# Reading a nanobody interface with a helix-turn-helix regulator

The target is a helix-turn-helix transcriptional regulator from Paenibacillaceae, or possibly one domain of it.

Target sequence: MLGHVLIPENIGSTGSPDALTHAEREVLQLLAKEKTNKEIALELAISQRTVEYHLASINQKLGVKTRIGAIVKGFELGLLF

Starting nanobody: QVQLQESGGGLVQPGGSLRLSCAASGSTSSIRVMGWYRQDPGKGRELVALINRSGKTLYAGSVKGRFTISRDNAKNTVYLEMSSLKPEDTAVYYCNAVTRDWSGEYTEFWGQGTQVTVSS

A model of the two together, with the target as the first chain:
């Protein structure tokens, strides 16, 4: 261990502001405004299934498990305006 | 395990100012973010402002430049200083806190709300 660098999976990987796509950033903004998945889908003219896909991708990229975690992490990373 | 108590709402004329307060009690050391949301009757709740433990802030575009969120760490209290108030700012304002526990799970807590009415 001492002669070997441990690199956790999340270091130098996804979880930065540059990792989110334009669509994912739009979904995150509406999530922070307390929109439901149905409301997000309507506003962006996409299916609820597509919203769920984006939310799952956001969660993976930000390293969070829940919608509130995504909002807090997005705020901390400067992704919300 | 966090309790939030808002105060400071009321009736004010357009162009006026108001200061909301939100005192947190309970497990306050786990709070990562506090803020304010507002809600018109029959509409969804919208973000107004957020502040984290280091004092970084985020504002909704409709209030930026008119509202200021701040915190007093010693009192576990956040404030919303509202100036240049407009009739469209009329809403119930809710304090919000988000905690993160030792397992990495986030939990939201809400106050009961305080009415702000801006009428000419």
């Amino acid at each position: 261990m001492l002669g070997h660098v441990l690199i956790p999976e999340n270091i130098g990987s996804t979880g930065s502001p540059d990792a989110l796509t334009h669509a994912e950033r739009e979904v995150l903004q509406l999530l922070a405004k307390e929109k439901t998945n149905k409301e997000i889908a309507l506003e962006l003219a996409i299916s609820q299934r597509t919203v769920e896909y984006h939310l799952a991708s956001i969660n993976q990229k930000l390293g969070v498990k829940t919608r509130i975690g995504a909002i807090v992490k997005g705020f901390e990373l400067g992704l919300l305006f | 395990q966090v309790q939030l108590q808002e105060s400071g709402g009321g009736l004010v004329q357009p162009g006026g100012s108001l200061r909301l307060s939100c005192a947190a009690s309970g497990s306050t050391s786990s709070i990562r973010v506090m803020g304010w949301y507002r809600q018109d009757p029959g509409k969804g709740r919208e973000l107004v402002a957020l502040i984290n433990r280091s004092g970084k802030t985020l504002y909704a575009g409709s209030v930026k430049g008119r509202f200021t969120i701040s915190r007093d760490n010693a009192k576990n209290t956040v404030y919303l200083e509202m100036s240049s108030l407009k009739p469209e700012d009329t809403a119930v304002y809710y304090c919000n806190a988000v905690t993160r526990d030792w397992s990495g799970e986030y939990t939201e807590f809400w106050g009961q709300g305080t009415q702000v009415t801006v009428s000419s």

The site centred on a helical stretch of the target carrying Ile68, Gly69, Val72 and Phe75. Glu34 lay to one side, with Glu76, Leu80 and Phe81 around the Phe75 end. The nanobody's CDR2 gathered around Phe75, its CDR3 covered Ile68 to Val72, and its Arg32 formed a salt bridge with the target's Glu76.

Every structure and binding outcome here was computed, and none was measured. Numbering is sequential along each chain, with no antibody scheme. Each step was compared with the parent sequence, meaning the best design up to then.

## 1. Leu50 to Asn, Leu58 to Gly

Both CDR2 leucines rested against the target's Phe75, and Leu58 also reached Leu80 and Phe81. Replacing them was predicted to weaken binding greatly, and the parent stayed. No reliable binding pose emerged, plausibly because a polar amide and a glycine left this hydrophobic patch poorly covered.

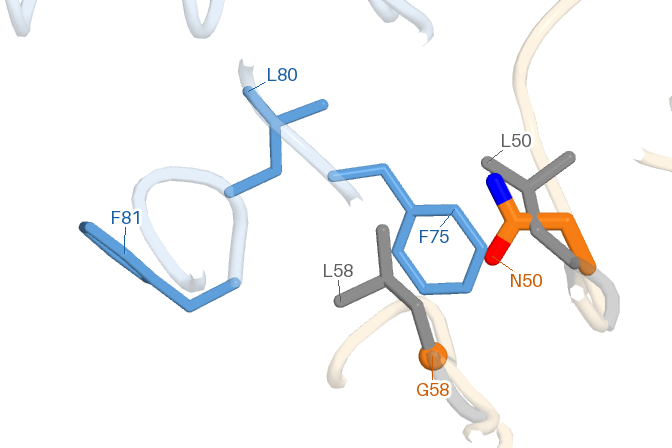
Leu50 to Asn and Leu58 to Gly, overlaid on the parent's pose near Phe75, Leu80 and Phe81, with old side chains gray, new ones orange and target residues blue. In every panel, a dashed line is a polar contact in that particular model; the text goes by what most predictions agree on, which may be fewer bonds.

## 2. Lys56 to Met, Val98 to Tyr

Lys56 in CDR2 touched the target's Phe75 and hydrogen-bonded to its backbone, while Val98 in CDR3 met Ile68 and Val72. Predicted affinity increased, and this became the parent sequence.

Met56 kept the Phe75 contact without the hydrogen bond. Tyr98 added contact with Ile71 and a hydrogen bond to Glu34, so it probably suited a spot with hydrophobic surface beside a carboxylate. The binder's Tyr37 also bonded to the target's Ala32 backbone, its Leu47 reached Phe81, and its Glu108 paired with Arg67. This step alone could not divide the credit.

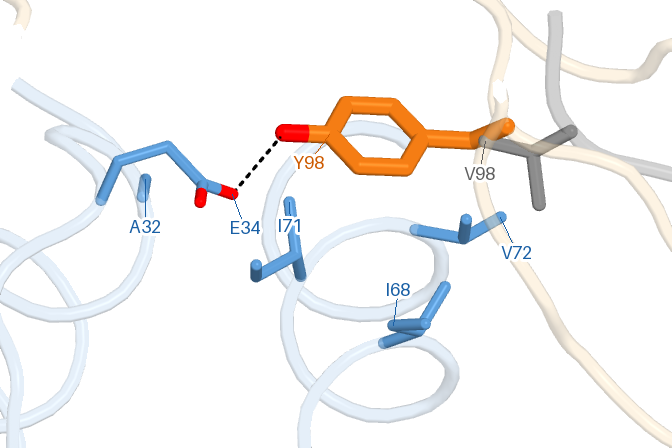
Val98 to Tyr beside the target's Glu34, Ile68, Ile71 and Val72.

## 3. Val33 to Ile

In the parent, Val33 of CDR1 leaned on the target's Phe75. Predicted affinity was essentially unchanged, so valine stayed. Ile33 also reached Val72, and the target's Phe81 traded the binder's Leu47 for Met56. Either branched hydrophobic residue apparently fitted.

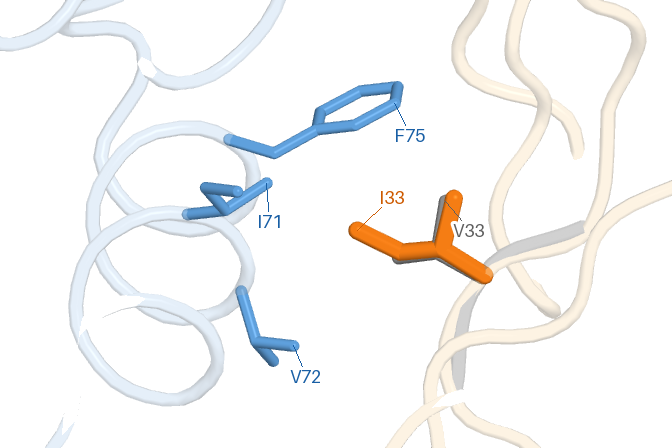
Val33 to Ile near the target's Ile71, Val72 and Phe75, with the old binder overlaid on the new pose.

## 4. Ile51 to Met, Thr107 to Gln

Ile51 in CDR2 only grazed the target's Phe75, as Thr107 in CDR3 did Ile68. The variant was expected to be a much weaker binder and was dropped. Met51 remained peripheral and Gln107 had no lasting contact, yet the binder lost its Tyr98 hydrogen bond and Glu108 salt bridge. The effect may have been indirect, through loop shape.

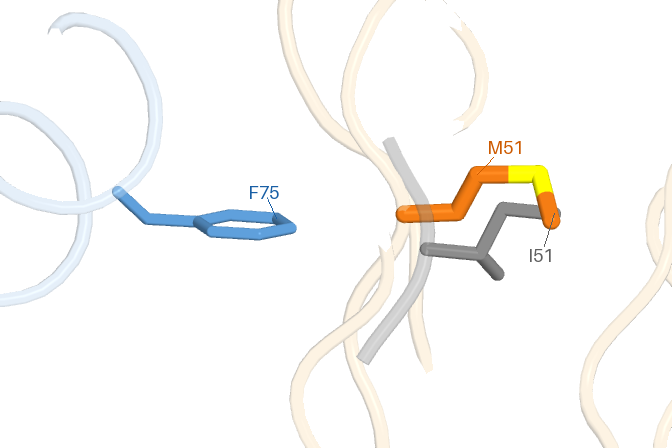
Ile51 to Met near the target's Phe75.

## 5. Tyr98 to Glu, Tyr106 to Leu

Tyr98 bonded to the target's Glu34 and covered Ile68, Ile71 and Val72, while Tyr106 lay over Ile68, Gly69 and Val72. Predicted affinity fell sharply, and both tyrosines stayed. The model found no convincing pose. Glu98 would put a negative charge beside Glu34, and Leu106 would lack a flat ring to lay over the glycine, so either could have contributed.

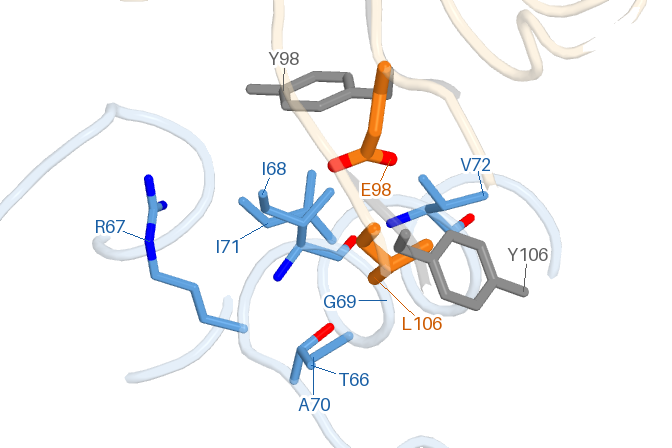
Tyr98 to Glu and Tyr106 to Leu, overlaid on the parent's pose along target residues Thr66 to Val72.

## 6. Tyr98 to Val

This change restored the starting residue where tyrosine had linked the target's Glu34 with Ile68, Ile71 and Val72. It was predicted to bind more weakly and was not kept. Val98 reached only Ile68 and Val72, and the binder also lost its Glu108 salt bridge and Met56's contact with Phe75. As a lone change, it showed that Tyr98 mattered, probably through its reach and hydroxyl.

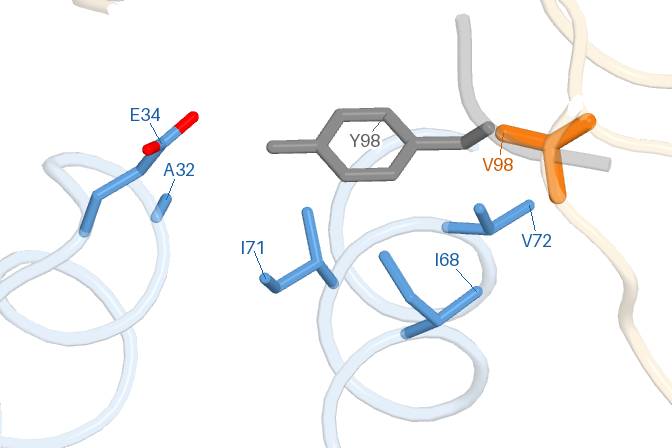
Tyr98 to Val facing the target's Glu34, Ile68, Ile71 and Val72.

## 7. Thr57 to Asp, Glu108 to Tyr

Thr57 in CDR2 brushed the target's Phe75. Glu108 in CDR3 touched Ile68 and paired with Arg67, but also sat near the like-charged Glu34. Predicted affinity was lower, leaving the parent in place. Asp57 stayed marginal, and Tyr108 kept only the Ile68 contact. Losing the salt bridge and Tyr98's hydrogen bond may have outweighed any relief of repulsion.

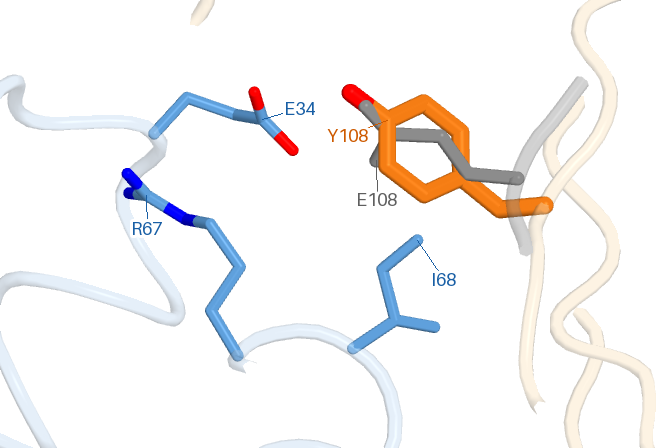
Glu108 to Tyr among the target's Glu34, Arg67 and Ile68.

## 8. Tyr98 to Val, Trp102 to Ala

Tyr98 spanned the target's Glu34, Ile68, Ile71 and Val72, whereas Trp102 in CDR3 had no persistent target contact. The pair was predicted to weaken binding severely and was discarded. Val98 again lost Glu34 and Ile71, although the binder's Glu105 gained a salt bridge with Lys65. The drop exceeded that in step 6, suggesting that Trp102 helped indirectly, perhaps by supporting its loop.

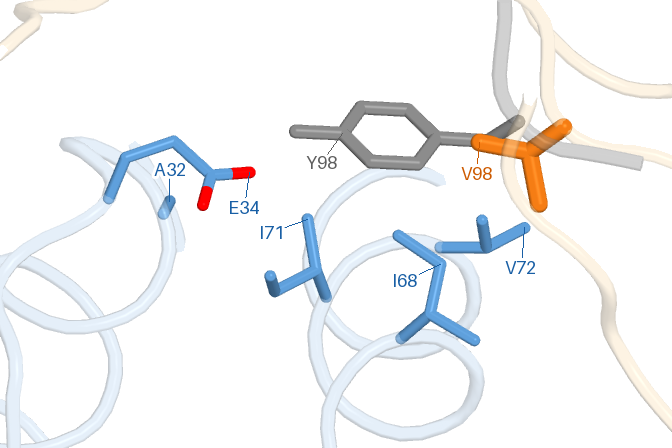
Tyr98 to Val near the target's Ala32, Glu34, Ile68, Ile71 and Val72.

## 9. Leu50 to Arg, Tyr98 to Glu, Thr107 to Asp

Leu50 sat on the target's Phe75, Tyr98 joined Glu34 to the hydrophobic helix face, and Thr107 skimmed Ile68. This variant was predicted to bind far more weakly, so the parent stood. It had no dependable pose. Three new charges along a largely nonpolar surface were probably costly, though their effects could not be separated.

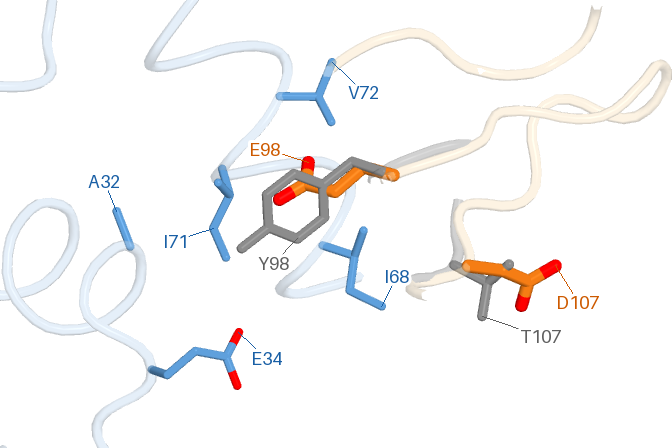
Tyr98 to Glu and Thr107 to Asp, overlaid on the parent's pose near the target's Glu34, Ile68, Ile71 and Val72.

## 10. Tyr98 to Asp

Here the tyrosine touching the target's Glu34, Ile68, Ile71 and Val72 was replaced on its own. Predicted affinity decreased drastically, and the change was rejected. Unlike valine, aspartate gave no credible pose. Beyond removing the ring, it probably repelled Glu34 and resisted burial, which also fitted both Glu98 variants.

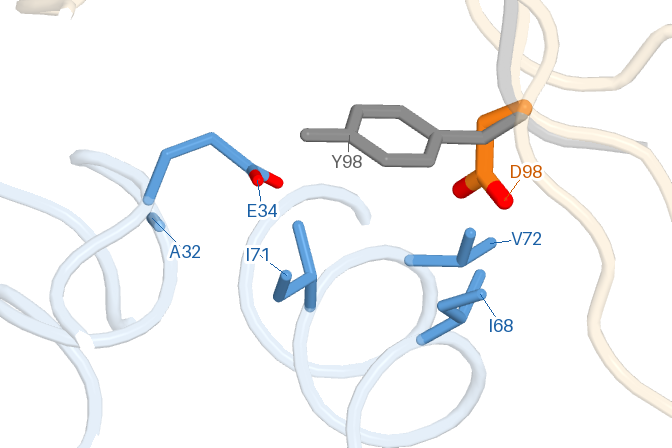
Tyr98 to Asp, overlaid on the parent's pose by the target's Glu34, Ile68, Ile71 and Val72.

## 11. Ile51 to Leu, Met56 to Tyr, Tyr106 to Gln

Ile51 lay at the edge of the target's Phe75, Met56 pressed against it, and Tyr106 covered Ile68, Gly69 and Val72. The result was expected to be a far weaker binder and was set aside. Its pose was unresolved. Putting a polar amide in place of the ring at 106 was a plausible cause, but the CDR2 changes could also have been responsible.

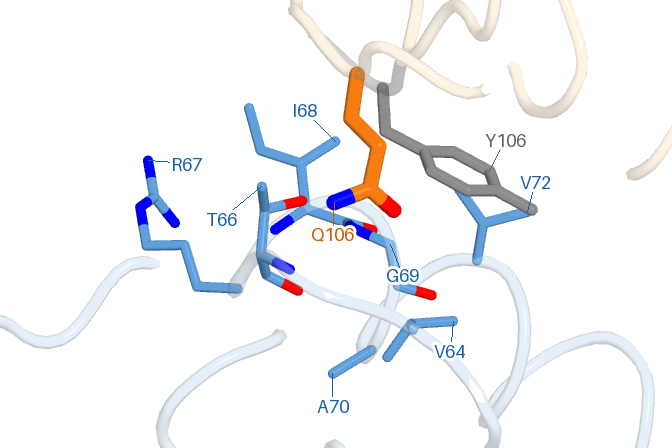
Tyr106 to Gln, overlaid on the parent's pose near the target's Ile68, Gly69 and Val72.

## 12. Arg100 to Glu

Arg100 in CDR3 made no consistent contact with the target. Reversing its charge was predicted to strengthen binding, and the variant became the parent sequence. Glu100 made no steady contact either. The binder's Glu108 lost its salt bridge, and its Arg32 moved near the like-charged Lys73, so the contacts did not explain the gain.

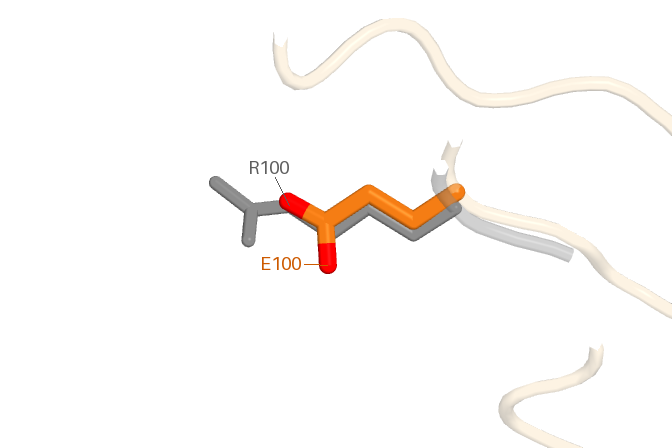
Arg100 to Glu, with no target residue close enough to be drawn.

## 13. Ile51 to Val, Leu58 to Phe, Ser103 to Arg

Ile51 grazed the target's Phe75, Leu58 met Phe75, Leu80 and Phe81, and Ser103 in CDR3 had no stable contact. Predicted affinity was higher, and all three changes entered the parent sequence. Phe58 kept the same partners, Val51 stayed peripheral, and Arg103 found no steady partner. An aromatic ring may have fitted the two target phenylalanines better, but no variant isolated that change.

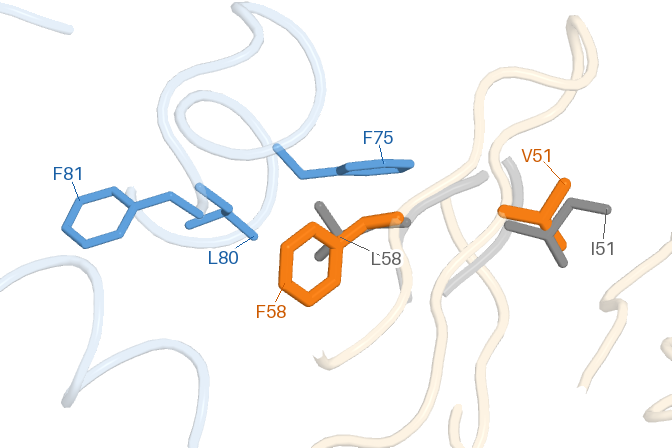
Leu58 to Phe and Ile51 to Val near the target's Phe75, Leu80 and Phe81.

## 14. Met56 to Asp, Phe58 to Trp

Met56 now touched the target's Phe75 and Glu76, while Phe58 contacted Phe75, Leu80 and Phe81. Predicted affinity dropped steeply, and neither change was kept. Trp58 retained those partners, but Asp56 only brushed Phe75, and Tyr98 lost its hydrogen bond. Aspartate may have been repelled by Glu76, or the larger indole may have shifted the binder.

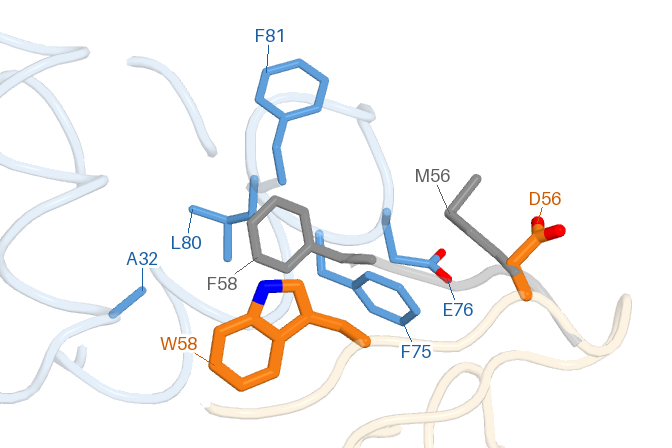
Met56 to Asp and Phe58 to Trp by the target's Phe75, Glu76, Leu80 and Phe81.

## 15. Met56 to Lys, Glu108 to Gln

Met56 lay against the target's Phe75 and Glu76, and Glu108 touched Ile68 close to Glu34. The variant was predicted to bind more weakly, so the parent remained. Lys56 kept both contacts and Gln108 removed the like-charge pairing, but Tyr98 again lost its bond to Glu34. That loss may have mattered more than the tidier charges.

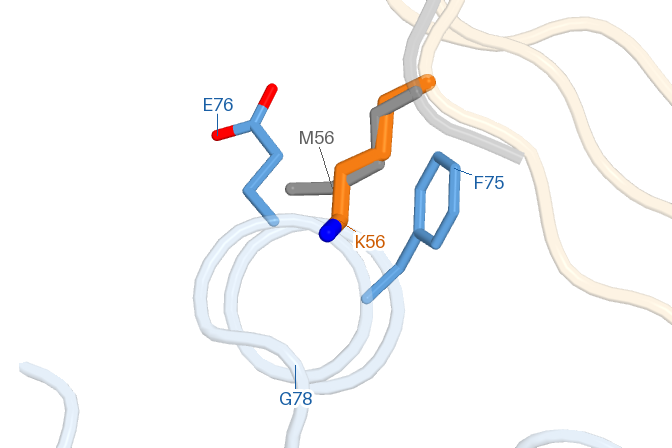
Met56 to Lys beside the target's Phe75, Glu76 and Gly78.

## 16. Val51 to Phe

Val51 made only glancing contact with the target's Phe75. This change was predicted to weaken binding markedly, and valine stayed. No trustworthy pose was found. Position 51 usually points into the nanobody's core, where a bulky ring could have distorted CDR2. A preference for compact, beta-branched residues would also fit the Met51 and Leu51 variants, though those carried other changes.

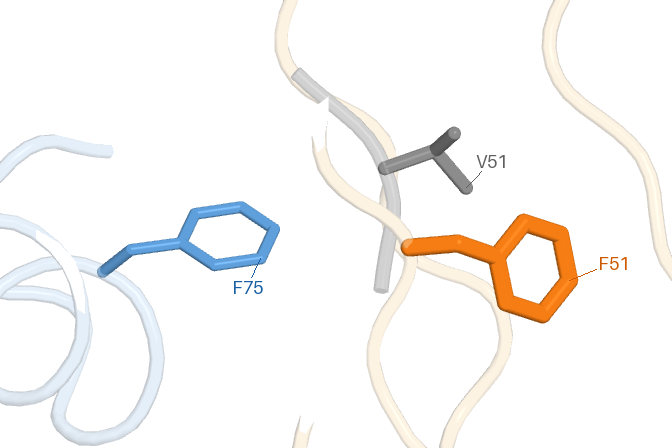
Val51 to Phe near the target's Phe75.

## What this target wants

The best design came from step 13 and carried Val51, Met56, Phe58, Tyr98, Glu100 and Arg103. It had a confidently modelled interface and was predicted to bind far more tightly than the starting nanobody.

Final nanobody: QVQLQESGGGLVQPGGSLRLSCAASGSTSSIRVMGWYRQDPGKGRELVALVNRSGMTFYAGSVKGRFTISRDNAKNTVYLEMSSLKPEDTAVYYCNAYTEDWRGEYTEFWGQGTQVTVSS

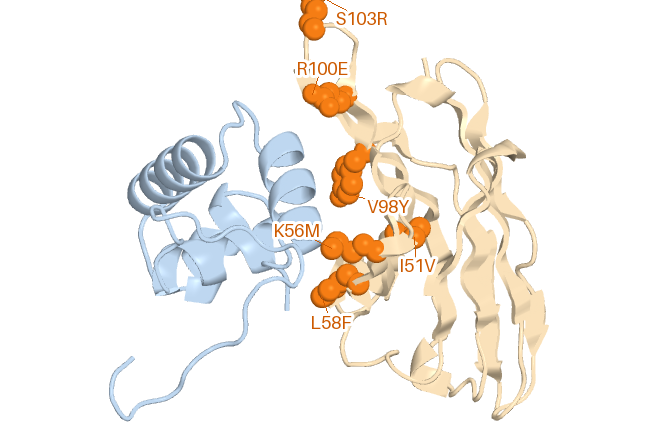
The final complex, with the target pale blue, the binder pale orange and side chains that differ from the start as orange spheres.

The predictions favor hydrophobic cover around the target's Phe75, Leu80 and Phe81, supplied by the binder's Leu50, Met56 and Phe58, with valine or isoleucine at 33. Along the target's Ile68 to Val72, they favor tyrosines at 98 and 106. Tyr98 has the strongest evidence, combining nonpolar contact with a hydrogen bond to Glu34. The framework's Tyr37, Leu47 and Trp110 complete the modelled interface around the target's Ala32 to Glu34.

Away from the main contacts, the predictions favor valine or isoleucine at 51, tryptophan at 102 and, for unclear reasons, glutamate at 100. They argue most clearly against an acid at 98 or a bulky ring at 51. Polar residues at 50, aspartate at 56, glycine or tryptophan at 58, and replacement of Tyr106 or Glu108 also look risky, although each was tested only alongside other changes.